# A nanobody interface with ribosomal silencing factor RsfS

## The starting design

The starting design is a nanobody that rests all three CDR loops against ribosomal silencing factor RsfS from the PVC group of bacteria.

Starting nanobody: EVQLLESGGGEVQPGGSLRLSCAASGFSFRIFDMHWYRQAPGKQREWVSTIDFVGGTDYAESVKGRFTISRDNAKNTLYLQMSSLRAEDTAVYYCARSLGLSSIIDVWGQGTLVTVKP

RsfS target: MNDSNEKILNVIAQAIFDKKGSNILALDVRDVSTLTDYFVIAEGTVDRHVTSIASTILDAVKPLGLTPLHVEGKDGEWVIIDFGDILIHLFVPELREKYALESLFGKARIVDLVIDSSRKIPG

Backbone model:
Amino acid sequence: MNDSNEKILNVIAQAIFDKKGSNILALDVRDVSTLTDYFVIAEGTVDRHVTSIASTILDAVKPLGLTPLHVEGKDGEWVIIDFGDILIHLFVPELREKYALESLFGKARIVDLVIDSSRKIPG
Amino acid sequence: EVQLLESGGGEVQPGGSLRLSCAASGFSFRIFDMHWYRQAPGKQREWVSTIDFVGGTDYAESVKGRFTISRDNAKNTLYLQMSSLRAEDTAVYYCARSLGLSSIIDVWGQGTLVTVKP
Repeated sequence: MNDSNEKILNVIAQAIFDKKGSNILALDVRDVSTLTDYFVIAEGTVDRHVTSIASTILDAVKPLGLTPLHVEGKDGEWVIIDFGDILIHLFVPELREKYALESLFGKARIVDLVIDSSRKIPG
Repeated sequence: EVQLLESGGGEVQPGGSLRLSCAASGFSFRIFDMHWYRQAPGKQREWVSTIDFVGGTDYAESVKGRFTISRDNAKNTLYLQMSSLRAEDTAVYYCARSLGLSSIIDVWGQGTLVTVKP
């Protein structure tokens, strides 16, 4: 496994923040699930915003040598990025409320993300 | 694109057996609960069986002991082994997925027809 999962989670969170994604939540599920080690859940306002956030995440982690096992929902209002140890769910708000994934893992520990809010995307 | 494609349906005599397959593509099969449903002509679609993402299984009372659900995550395939088939098992069989324990089905297959002839 990747020894620097905390670093990867912060890069993911920063990418979401830089692209104006909201309600970013990371859950450590190692003690409550065998499915994955970490969940990341976040929102975009509309389908194009969600897919843009997803693309930004993929670009941001590529220099770290991380490529997804799968990406689903590239055209829609719900995108899943499966990195194996990290599962990312990006929703529009109504679908986030509908699926309520964070309630399925209500006993999971919330990861303290480090985001540089003064940072701007280059270019 | 997310797809579920059933196969293995056909005609069979009462007491016979069939094995249905559902090939999944375009998604991380391993993270989903998988289900079989069926719909007889003129009837509502009914739940048949579920296998969760860790392999736990459950069955409708009408098929318990005769049907076995299984999954092969390496092949992205869901199975239904049907035995001791009866006329009332005649239906179109659908595979379906749901995320986690939500039981909300978001993708359905096209279905495969099983006919048990008298």

Numbering is sequential along each chain and follows no antibody scheme. However plausible they seem, the structures and binding effects described here are computed, not measured.

In CDR1, S28 hydrogen-bonds to target D82, while R30 forms a salt bridge with that aspartate and a hydrogen bond to the backbone of target L35. Binder I31 lies against target L35 and L87, and F53 of CDR2 also meets L35. In CDR3, L99 sits among target W78, H89 and L101, and I104 leans on target K98 and Y99. Target E72 touches framework V2 and pairs with binder R97, with the like charge of binder D106 nearby.

Each variant is made from the running best and compared with it.

## The target's strands and the loops facing them

The first variant combines F53V and L99I, and its predicted affinity is much higher than that of the start. The smaller V53 still reaches target L35, while I99 keeps target W78 and L101 but gives up H89. Branched aliphatic side chains may fit these hydrophobic surfaces better, although the contacts neither explain the gain nor assign it to one edit. Both edits are carried forward.

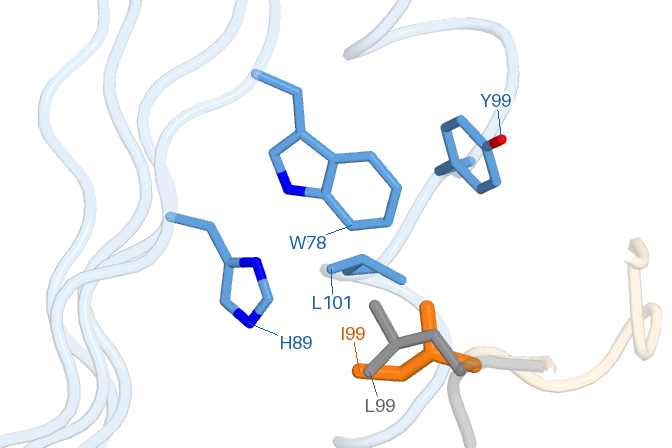
Binder edit L99I beside target W78, H89, Y99 and L101, with the old side chain gray, the new one orange and target residues blue. Each close-up shows one of several predicted models, with close polar atoms joined by dashes; the discussion ignores those that don't recur across predictions.

F32I, alone in CDR1, lowers predicted affinity sharply. F32 rests on I80 in a target strand, whereas the isoleucine variant cannot be placed reliably. Since both residues are hydrophobic, the reach or flat shape of the ring probably matters.

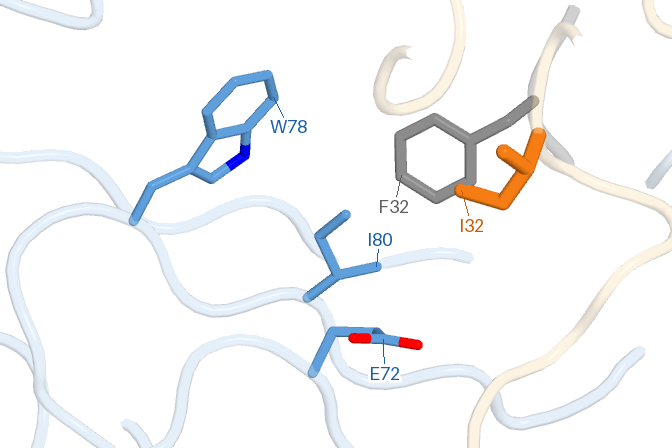
Binder edit F32I with target E72, W78 and I80.

With S28Y and L101F, predicted affinity is much lower. In the running best, S28 hydrogen-bonds to target D82, and L101 of CDR3 lies against the helical target residues S103 and L104. The variant has no dependable pose. Either ring could crowd its site, but their effects cannot be separated.

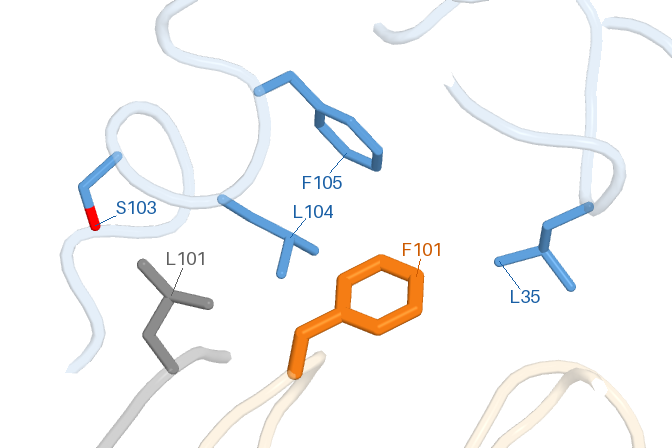
Binder edit L101F, laid onto the earlier design's pose, with target L35, S103, L104 and F105.

Pairing V54E with I99T gives lower predicted affinity. Position 54 of CDR2 stays peripheral, grazing target T34 before and S33 and T34 afterwards. T99 retains target W78 but loses target L101, which suggests that a smaller, polar residue covers this hydrophobic patch less well. Binder R30 gains a hydrogen bond to the target L35 backbone, without rescuing the variant.

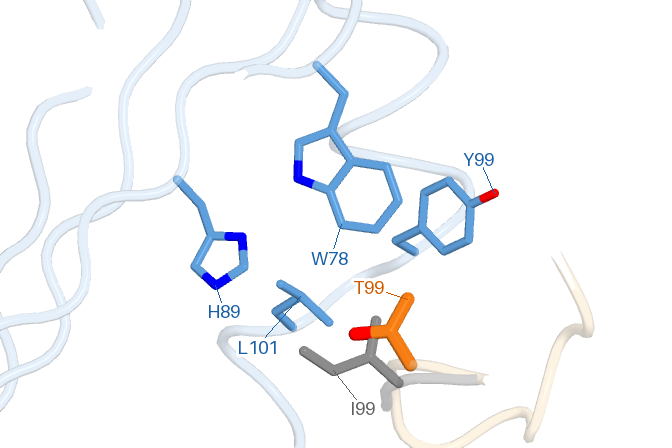
Binder edit I99T with target W78, H89, Y99 and L101.

S28E and G100Y together bring a large fall in predicted affinity. They replace the serine bonded to target D82 and a CDR3 glycine that skims target L101 and L104, and no reliable pose results. Glutamate could be repelled by D82, though the added bulk of tyrosine may also contribute.

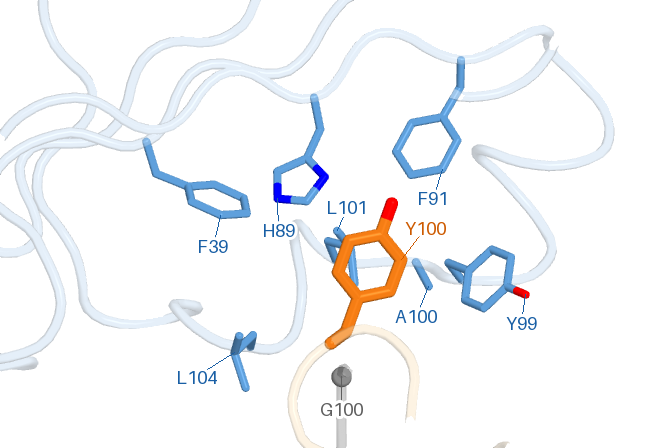
Binder edit G100Y, laid onto the earlier design's pose, with target residues including F39, H89, L101 and L104.

The variant carrying F32R and G100F also has much lower predicted affinity. R32 trades packing on target I80 for a salt bridge to E72, and F100 reaches target L35, F39, W78, L87, H89 and L101. Binder S28 and L101 pick up target H70 and F105, respectively. However, binder V2 leaves target E72, G26 loses its backbone hydrogen bond to target H70, and I99 parts from target L101. The new contacts seem to come at the expense of the existing fit.

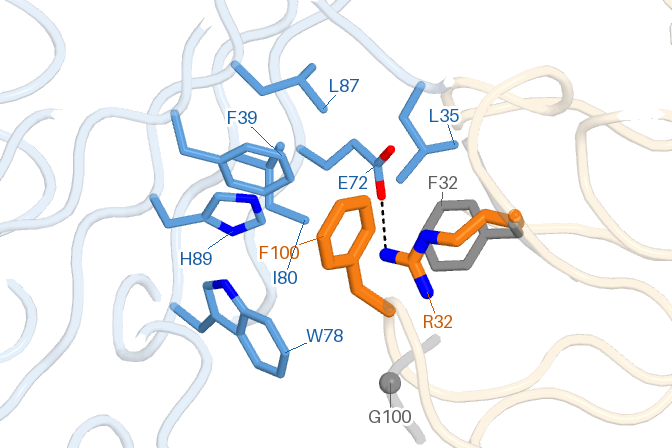
Binder edits G100F and F32R, with the old binder laid onto the new pose, among target L35, F39, E72, W78, I80, L87 and H89.

## The H70 edge and the helical surface

F27V with L101P leaves predicted affinity essentially unchanged. Position 27 of CDR1 only brushes target H70 and E72 with either side chain. P101 keeps target L104 and exchanges S103 for A100. Elsewhere, binder F32 gains target W78, and G26 loses its backbone bond to H70. These changes may be minor or may cancel, and neither edit is kept.

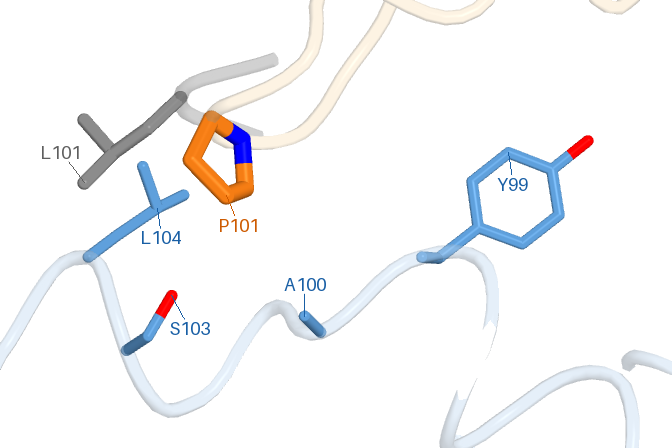
Binder edit L101P with target Y99, A100, S103 and L104.

Predicted affinity drops steeply with F32V and I104T. The original residues cover target I80 and the helical K98 and Y99, respectively, and the variant's placement is uncertain. Both edits remove nonpolar surface. The result agrees with F32I, so it says little about threonine at 104 by itself.

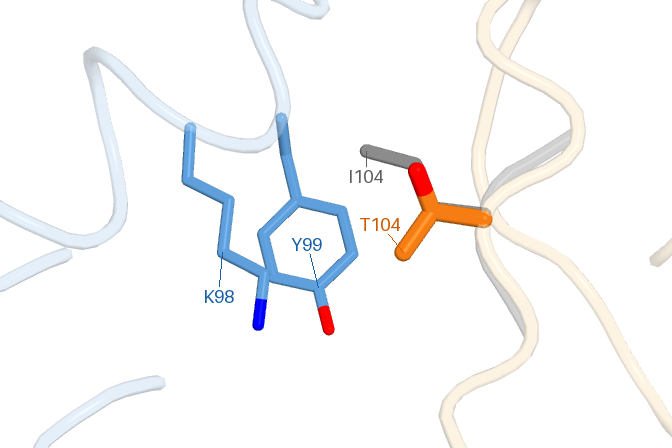
Binder edit I104T, laid onto the earlier design's pose, with target K98 and Y99.

Combining F27N and L101R makes predicted affinity much lower. F27 lies lightly against target H70 and E72, and binder L101 against target S103 and L104, but their replacements cannot be located with confidence. A charge beside the target leucine is a plausible cost, as is losing the CDR1 ring.

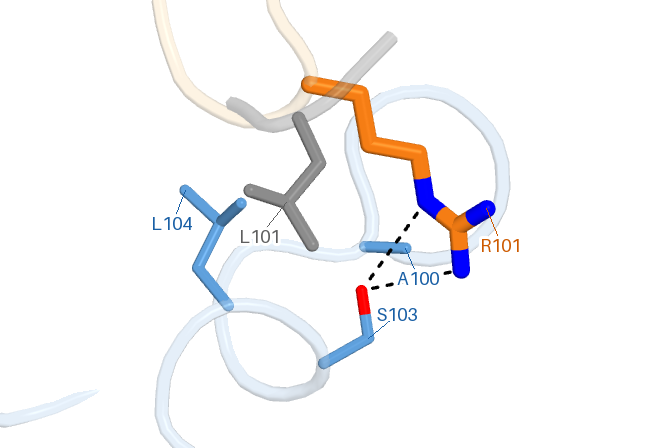
Binder edit L101R with target A100, S103 and L104.

G26Q, a single edit in CDR1, yields higher predicted affinity. The glycine's backbone hydrogen bond to target H70 gives way to glancing contact with H70 and E72. These contacts do not account for the gain, which might instead reflect a less flexible loop. Q26 joins V53 and I99 in the running best.

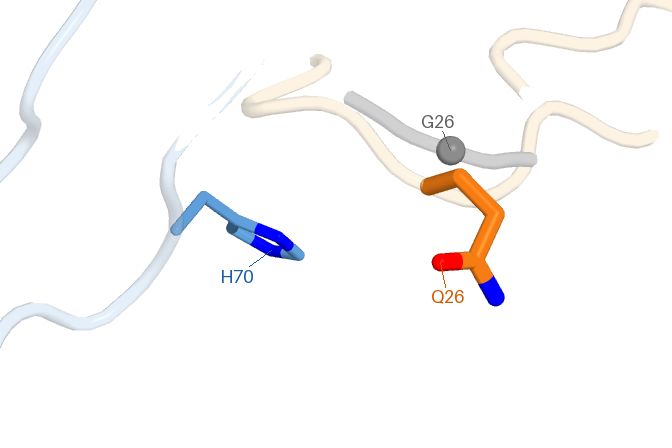
Binder edit G26Q beside target H70.

For G100T with D106T, predicted affinity is much lower. Binder position 100 remains in light contact, shifting from target Y99, L101 and L104 to L35, L104 and F105. T106 removes the like charge near target E72 and settles against W78 and Y99, while binder L101 loses target S103. Relieving repulsion ought to help, so the contacts explain the loss poorly; an altered CDR3 conformation is one possibility.

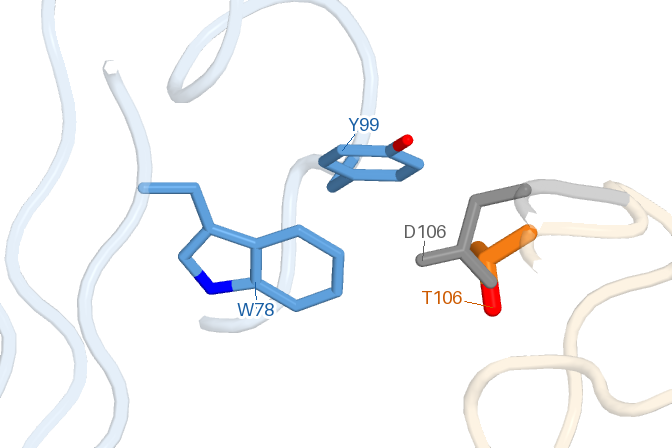
Binder edit D106T with target W78 and Y99.

## The L35 loop and the CDR3 footprint

R30N and D106F lower predicted affinity by a wide margin. In the running best, R30 pairs with target D82 and hydrogen-bonds to the backbones of L35 and G84, while D106 sits near target E72. The variant finds no convincing pose. Asparagine lacks the charge and reach of arginine, a likely cost, although F106 may share responsibility.

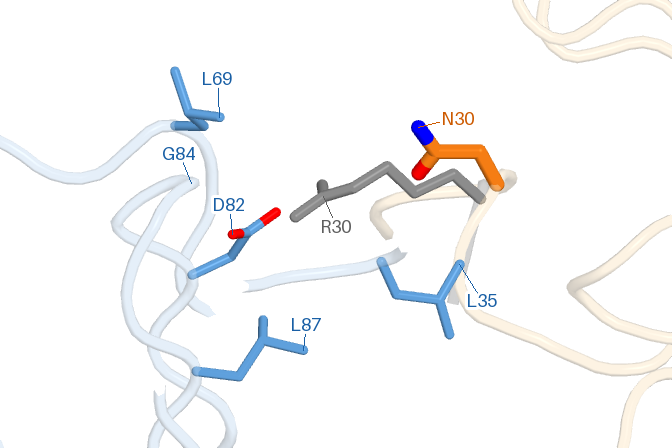
Binder edit R30N, laid onto the earlier design's pose, with target L35, L69, D82, G84 and L87.

With V53F and G100Y, predicted affinity stays about level. Position 53 touches target L35 either way. Y100 replaces the glycine's faint contacts with packing on target L35, F39 and F105 and a hydrogen bond to H89. Binder I31 gains target L35 and I99 gains H89, but R30 loses target G84 and binder L101 loses S103. Tyrosine can thus be accommodated here, which casts suspicion on S28E in the earlier pairing, although the backgrounds differ. The running best is unchanged.

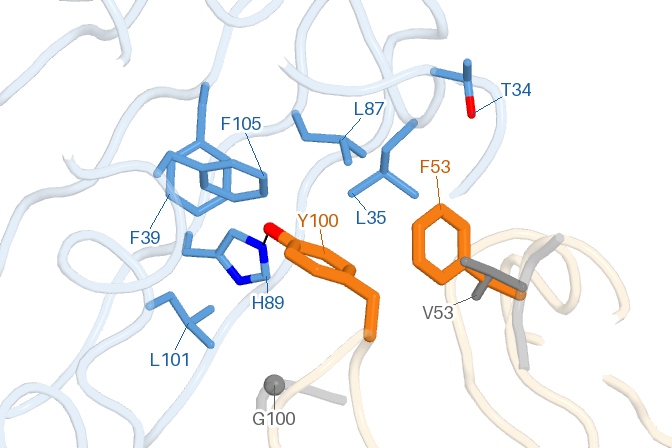
Binder edits G100Y and V53F, with the old binder laid onto the new pose, among target T34, L35, F39, L87, H89, L101 and F105.

Q26L together with L101P raises predicted affinity. L26 grazes target H70 and no longer E72, while P101 again rests on target A100 and L104 instead of S103 and L104. Proline may stiffen CDR3 while preserving nonpolar contact. Its earlier pairing with F27V is neutral, however, and neither edit is tested alone. Both enter the running best.

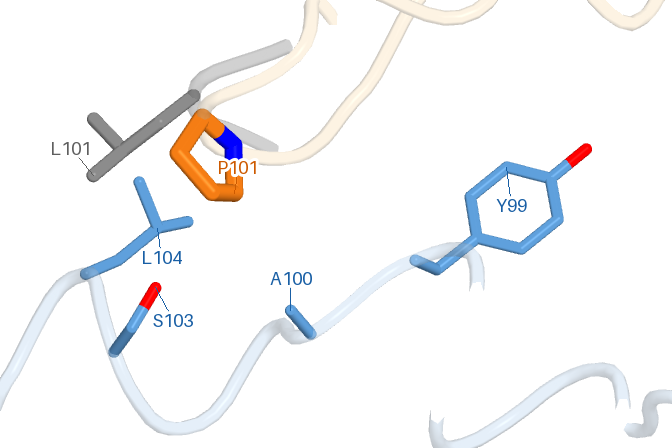
Binder edit L101P beside target Y99, A100, S103 and L104.

The variant with I99S and I104S has far lower predicted affinity. Binder I99 contacts target W78, Y99 and L101, and I104 contacts target K98 and Y99; with serines there, no trustworthy pose emerges. Small polar side chains probably cannot cover this largely nonpolar surface, and the edits are dropped.

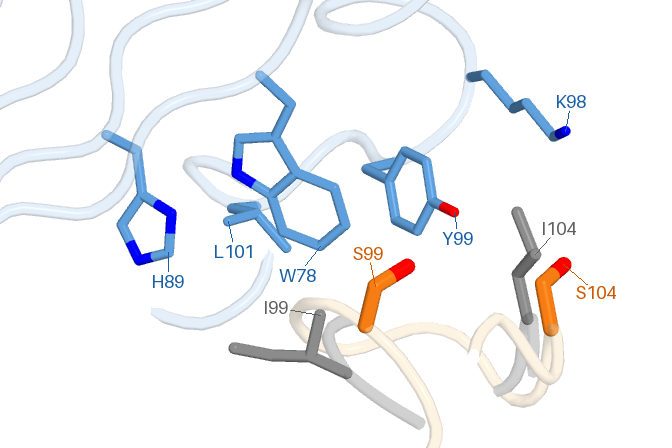
Binder edits I99S and I104S, laid onto the earlier design's pose, with target W78, H89, K98, Y99 and L101.

## The interface as a whole

The best design of the series differs from the start by G26L, F53V, L99I and L101P. Its predicted affinity is much higher, and its interface is modelled with confidence.

Final nanobody: EVQLLESGGGEVQPGGSLRLSCAASLFSFRIFDMHWYRQAPGKQREWVSTIDVVGGTDYAESVKGRFTISRDNAKNTLYLQMSSLRAEDTAVYYCARSIGPSSIIDVWGQGTLVTVKP

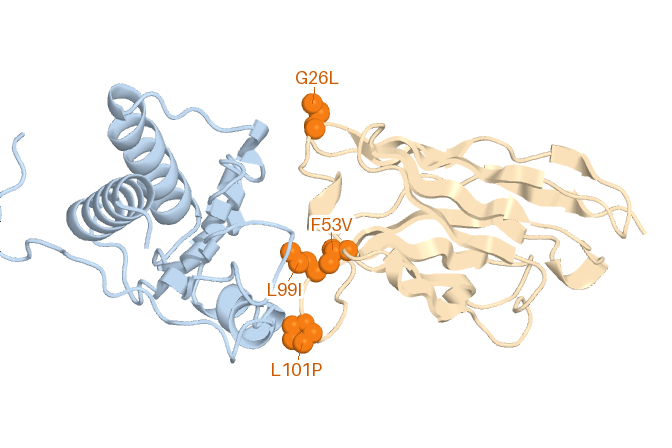
The final complex, with RsfS pale blue, the nanobody pale orange and side chains that differ from the start as orange spheres.

The predictions favor a binder that combines polar partners for the target's acidic residues with hydrophobic packing. Binder S28 and R30 serve target D82, and R97 serves target E72. Phenylalanine is preferred at binder position 32, near target I80, where even isoleucine is costly. Binder I31 and V53 cover target L87 and L35, while I99, P101 and I104 span target W78 and the helical surface. I31 and R97 are never varied, so their roles rest on contacts alone. At binder position 26, glutamine is favored over glycine, and leucine does well alongside P101.

The predictions disfavor variants with small polar residues at binder positions 99 and 104, tyrosine or glutamate at 28, asparagine at 30, or phenylalanine or arginine at 101, though all this evidence comes from paired edits. Glycine remains the best-supported choice at binder position 100, where aromatic residues add contacts but no variant carrying one gains predicted affinity.